# Side-chain swaps in a minibinder against shikimate kinase

The target was shikimate kinase from Agrilactobacillus, an enzyme of the pathway that supplies aromatic amino acids. Its site combined helical surfaces with several loops, offering hydrophobic patches, charged groups and exposed backbone.

Target sequence: MMARLVLVGFMGAGKTTVGQLLAQNTGFRFTDLDQAIVEIAGRPIPDIFAAEGEAGFRRRETEALAQALDQDVIVSTGGGIVTQAQNRALLKAAGAPVVYLKADPEVLYQRVYQDENRPIANSLDLSGFTALAAERELFYHEVSDLVLTTANLSPLEVMGGILDEIQVK

Starting minibinder, 64 residues: SKEELVSKFDVLSREELEEIYREAKEIAERTGYPNYIMLVAFMEASGGNYREGLKNFFRWLLMQ

Binding was never measured; every structure and outcome described here was computed. Each candidate was built on the best design so far, called the baseline, and compared with it. Swapped residues belong to the binder, and target residues are identified as such.

## N35S + Y36R + F57M

Y36 in helix 3 and F57 in helix 4 both rested on target I120, while N35 had no lasting contact. Predicted affinity fell sharply. No reliable binding arrangement emerged, possibly because two aromatic rings had been removed from the same hydrophobic side chain.

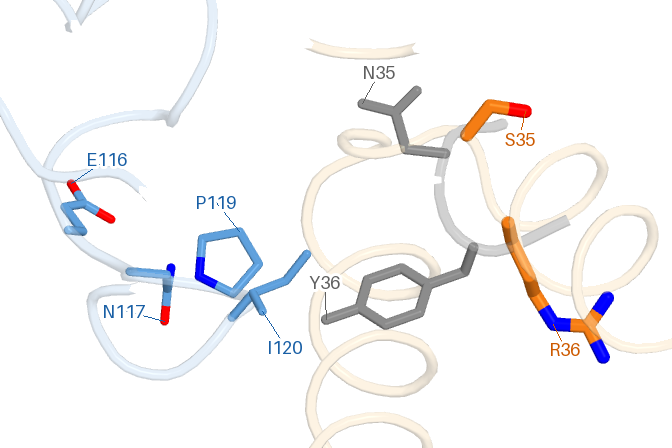
Y36R and N35S near target P119 and I120, with old side chains gray, new ones orange and target residues blue. Here and below, any dashes link polar atoms that lie close in one sampled model; only those that persist from model to model count as bonds in the text.

## K2E + F58Y

K2, in helix 1, paired with target E54 but lay near the like-charged target R58; F58, in helix 4, touched target I120. The candidate was predicted to outperform the baseline and replaced it. E2 formed salt bridges with target R58 and R136. Y58 kept the ring contact and hydrogen-bonded to target S123 and the I120 backbone. Either the charge reversal or the added hydroxyl could have helped.

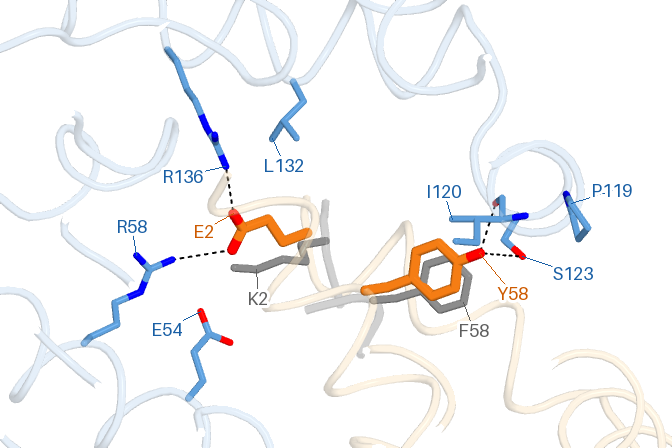
K2E and F58Y with target R58, I120, S123 and R136.

## I27K + Y33S + F42M

I27, in helix 2, grazed target P119, and the loop residue Y33 lay against target E116. F42, in helix 3, covered target I45, P46 and F49. The swaps weakened predicted binding. K27 stayed peripheral and S33 bonded to the target E116 backbone, but M42 lost target I45, suggesting that a flexible chain covered this patch less well than a ring.

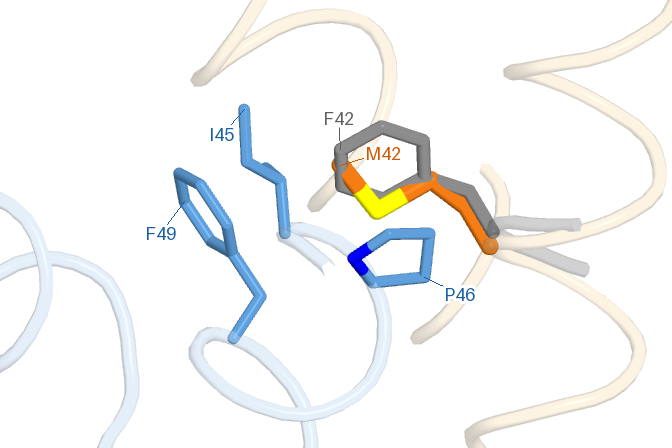
F42M beside target I45, P46 and F49.

## Y33S + F42M

This pair again replaced the rings on target E116 and the I45 patch, leaving I27 intact. Computed affinity went down. S33 made no persistent contact, and M42 again missed target I45. The previous decline therefore did not require I27K, although these two swaps remained unseparated.

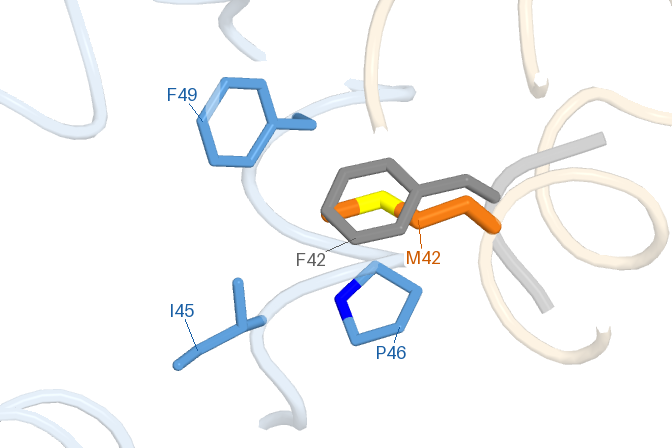
F42M against target I45, P46 and F49.

## I27Y + Y36K + Y58N

I27 brushed target P119, Y36 rested on it, and Y58 engaged target I120 and S123. In the prediction, the candidate roughly matched the baseline, which was retained. Y27 was marginal and K36 disengaged, but N58 hydrogen-bonded to target S123 and the A121 backbone. A small polar group could apparently serve this loop.

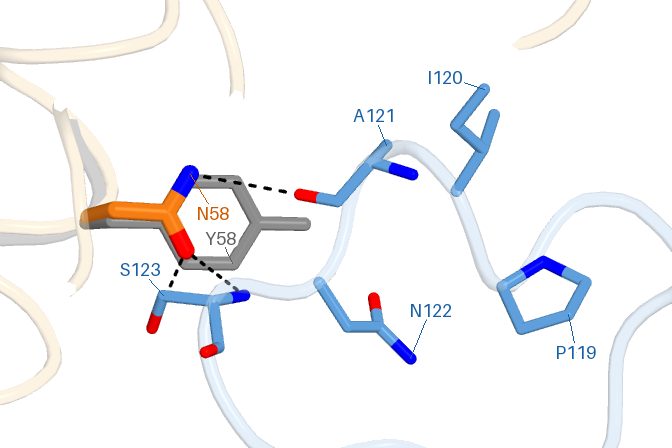
Y58N beside target I120, A121 and S123.

## L5I + K8M + Q64N

In helix 1, L5 touched target L124 and K8 bonded to the target S123 backbone. The terminal Q64 hydrogen-bonded to target K15, D34 and G79. Modelled binding weakened greatly. I5 preserved its contact, but M8 lost the hydrogen bond, and the shorter N64 no longer reached target D34. Either polar loss might have mattered.

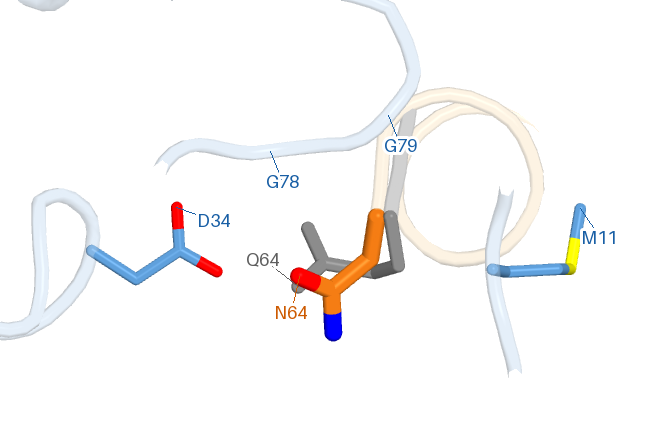
Q64N near target D34 and G79.

## Y33R + R59L + L62Y

Y33 lay on target E116. In helix 4, R59 formed a salt bridge with target E54, and L62 contacted target M11, L132 and R136. Predicted affinity was essentially flat, and the baseline stood. R33 made only glancing contacts and L59 lost the salt bridge, while Y62 gained target L124 and a hydrogen bond to S123. Gains and losses may have cancelled.

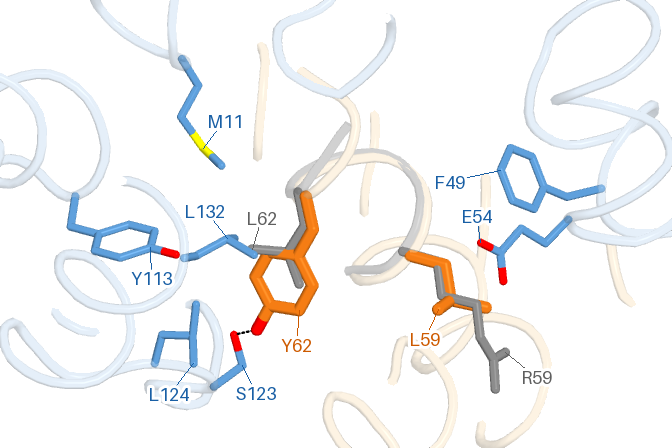
L62Y and R59L with target E54, S123, L124 and L132.

## I27V + R59K

I27 skimmed target P119, and R59 paired with target E54. The candidate was computed to be about level with the baseline and was not adopted. V27 had no regular contact, while K59 preserved the salt bridge, as expected from another long, positive side chain.

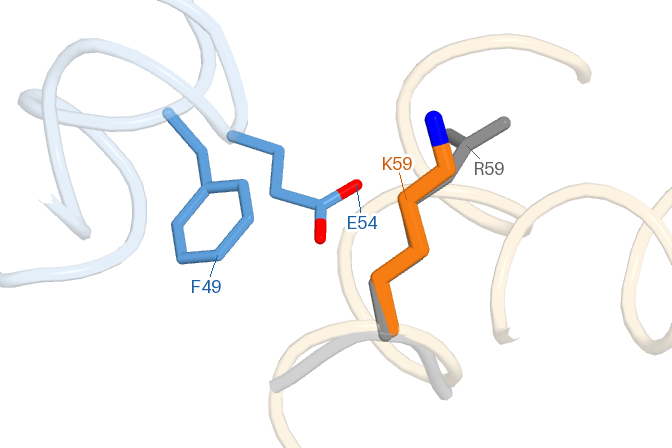
R59K beside target F49 and E54.

## E2M + I27K + L61Y

E2 bridged target R58 and R136, I27 was peripheral, and L61, in helix 4, only brushed target M11, Y113 and I120. The swaps improved predicted binding, and this became the baseline. Y61 settled against target M11 and P119, while M2 left the interface and K27 grazed target E116. Binder Y33 and N35 also gained contacts with target N117. The larger ring plausibly filled spare space, although its contribution was not isolated, and the E2 salt bridges proved dispensable here.

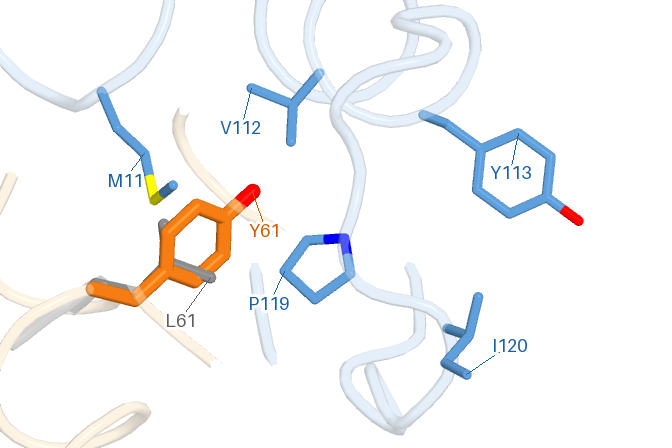
L61Y near target M11, Y113 and P119.

## K27A + N35L + M63Q

K27 was marginal, and N35 contacted target N117. M63, ending helix 4, lay against target R58, G80 and T83, with backbone bonds to G79 and G80. Computed affinity dropped steeply. No dependable complex was obtained, so the cause was uncertain; polar glutamine may have suited the enclosed methionine position poorly.

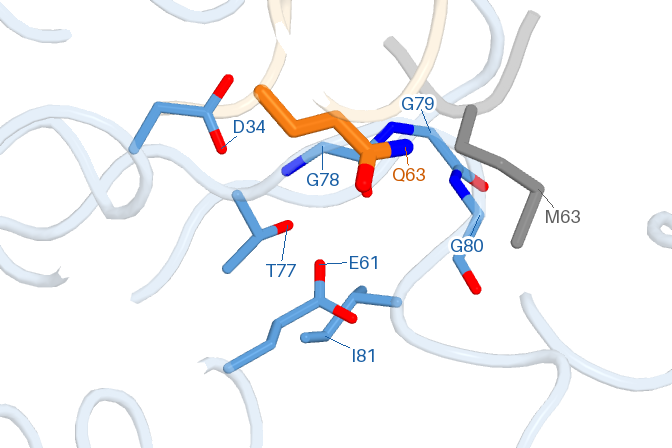
M63Q near target G79 and G80, with the variant overlaid on the earlier design's pose.

## F9W + W60D

F9, in helix 1, scarcely reached target A121. W60, in helix 4, covered target I45, F49 and F57 and hydrogen-bonded to D34. The candidate was predicted to fall far short of the baseline. Its placement was unresolved, but aspartate would remove a broad hydrophobic surface and bring negative charge near target D34.

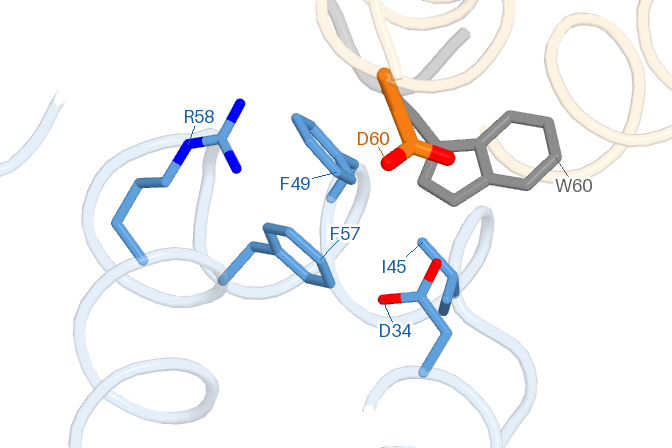
W60D among target D34, I45, F49 and F57.

## M63Y + Q64D

M63 contacted target R58, G80 and T83, while Q64 bonded to target K15, D34 and G79. The pair weakened modelled binding. Y63 retained the backbone bonds to the target glycines but lost T83. D64 exchanged a hydrogen bond with target D34 for a likely repulsion. As with N64, a shorter side chain had lost this partner.

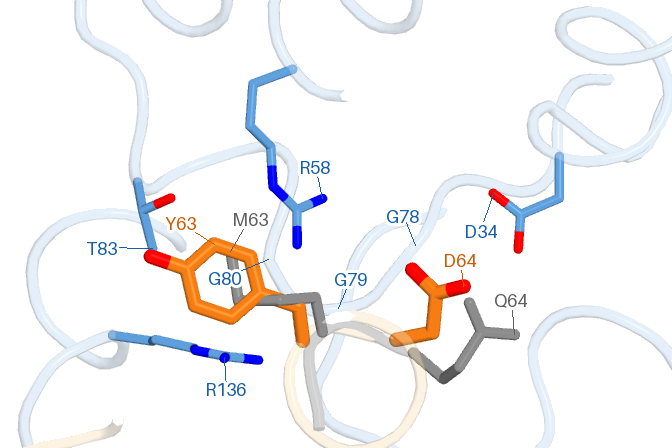
M63Y and Q64D near target D34, G79, G80 and T83.

## A24S + L62W

A24, in helix 2, grazed target I120; L62 touched target L124 and bonded through its backbone to R136. Predicted affinity hardly moved, leaving the baseline in place. S24 remained marginal, whereas W62 spread across target M11, N122, L124, F129 and L132. The contacts did not explain why this wider coverage brought no gain.

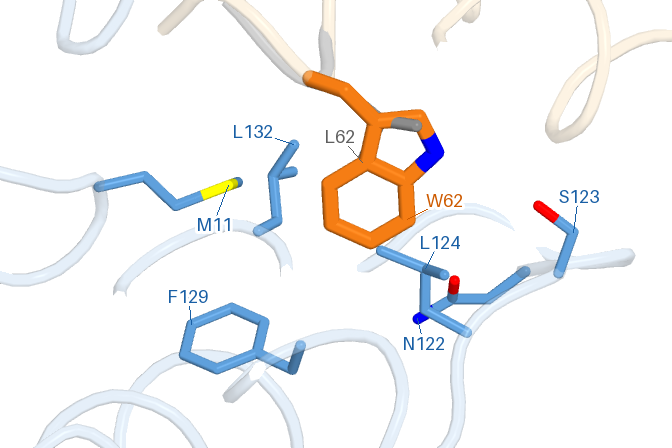
L62W among target M11, L124, F129 and L132.

## F42E + Y58F + Y61H

F42 covered the target I45 patch, Y58 bonded to the target A121 and N122 backbone, and Y61 lay on target M11 and P119. In the prediction, the candidate greatly underperformed the baseline. No trustworthy arrangement was found. Charge on a hydrophobic patch, a missing hydroxyl and a smaller ring were all possible causes.

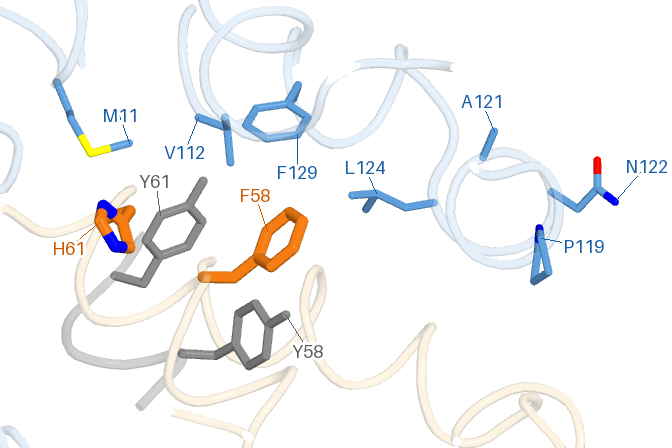
Y58F and Y61H near target M11, P119, A121 and N122.

## N56S + F57L

In helix 4, N56 touched target F49 and F57 rested on target P119. The swaps greatly weakened predicted binding. S56 kept its partner, but L57 lost the proline and only skimmed target I120. Aromatic rings stack well on proline, making position 57 the likelier cause.

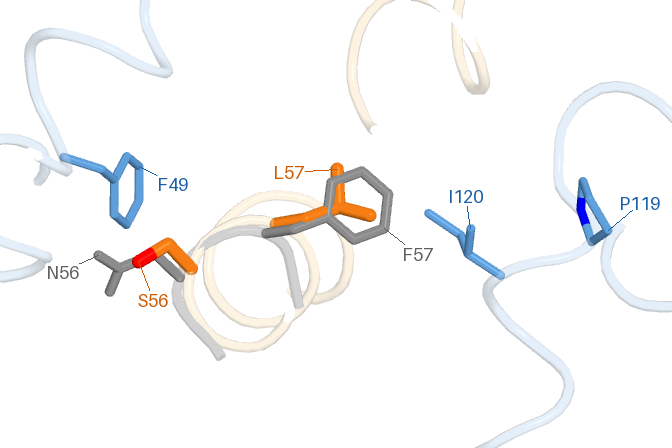
N56S and F57L with target F49, P119 and I120.

## F42I + F57W

F42 spanned target I45, P46 and F49, and F57 lay on target P119. Modelled affinity was much lower. I42 retained only target P46. W57 reached target P119 and N122, but binder Y61 lost its contact with that proline. Poorer coverage at 42 or crowding at 57 could have been responsible.

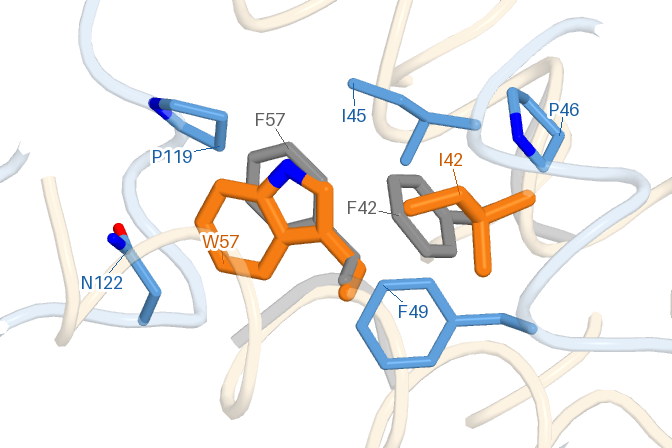
F42I and F57W with target I45, P46, F49 and P119.

## F57V + Y58F

Both original rings touched target P119, and Y58 also bonded to the target A121 and N122 backbone. The candidate was computed to trail the baseline by a wide margin. The binder shifted: V57 disengaged, and F58 lay against target I120 and L124 without hydrogen bonds. Together, the swaps probably loosened the hold on this loop.

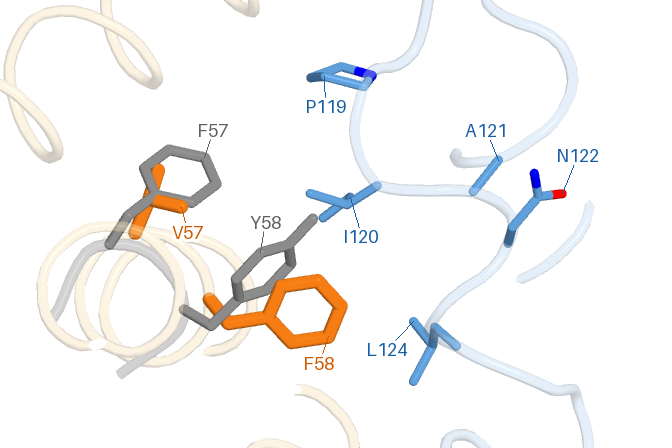
Y58F and F57V along the target loop from P119 to L124.

## Y36Q + M38F + A45H

In this baseline, Y36 lay along target N117 to I120, bonding to the R118 and I120 backbone. M38 and A45, also in helix 3, touched target P46. The swaps weakened predicted binding. F38 added target I45 and H45 bonded to target D47, but Q36 kept only P119. Because Y36K had been tolerated in a set of swaps made when the tyrosine touched less, its importance probably depended on context.

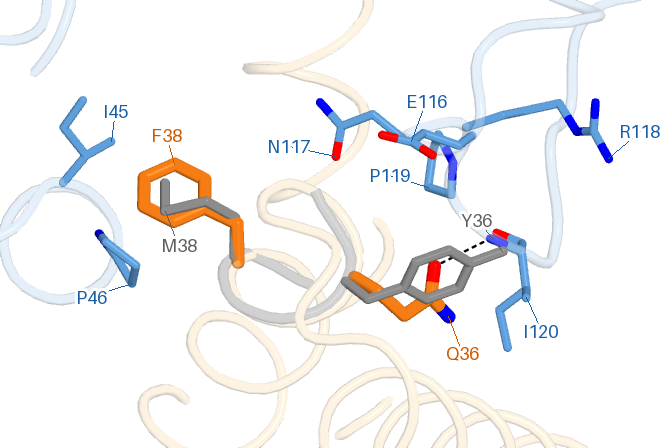
Y36Q and M38F with target I45, P46, R118 and P119.

## The final design and the target's preferences

The best design came from E2M + I27K + L61Y and retained the earlier F58Y. Its interface was modelled with confidence, and it was predicted to bind far better than the start.

Final sequence: SMEELVSKFDVLSREELEEIYREAKEKAERTGYPNYIMLVAFMEASGGNYREGLKNFYRWYLMQ

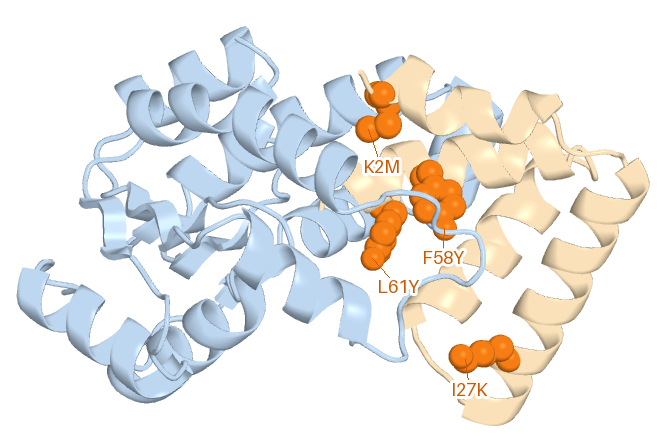
The final complex, with the target pale blue, the binder pale orange and side chains that differ from the start as orange spheres.

Since swaps came in groups, preferences at single positions remained inferences. The predictions favored aromatic coverage of two regions. Binder F42 and W60 covered the hydrophobic patch around target I45 and F49, while binder Y36, F57, Y58 and Y61 gathered around target P119. Position 58 appeared to need a group able to hydrogen-bond to that loop, with tyrosine or asparagine preferred to phenylalanine.

At the binder's end, the predictions favored M63 against target G80 and T83, and Q64, a neutral side chain long enough to reach target D34. Positions 27, 59 and 62 tolerated variety, and extra bulk at 62 brought no evident benefit. The changes to avoid, on these predictions, were replacing phenylalanine at 42 or 57, shortening residue 64, and placing acids on the hydrophobic patch or beside target D34.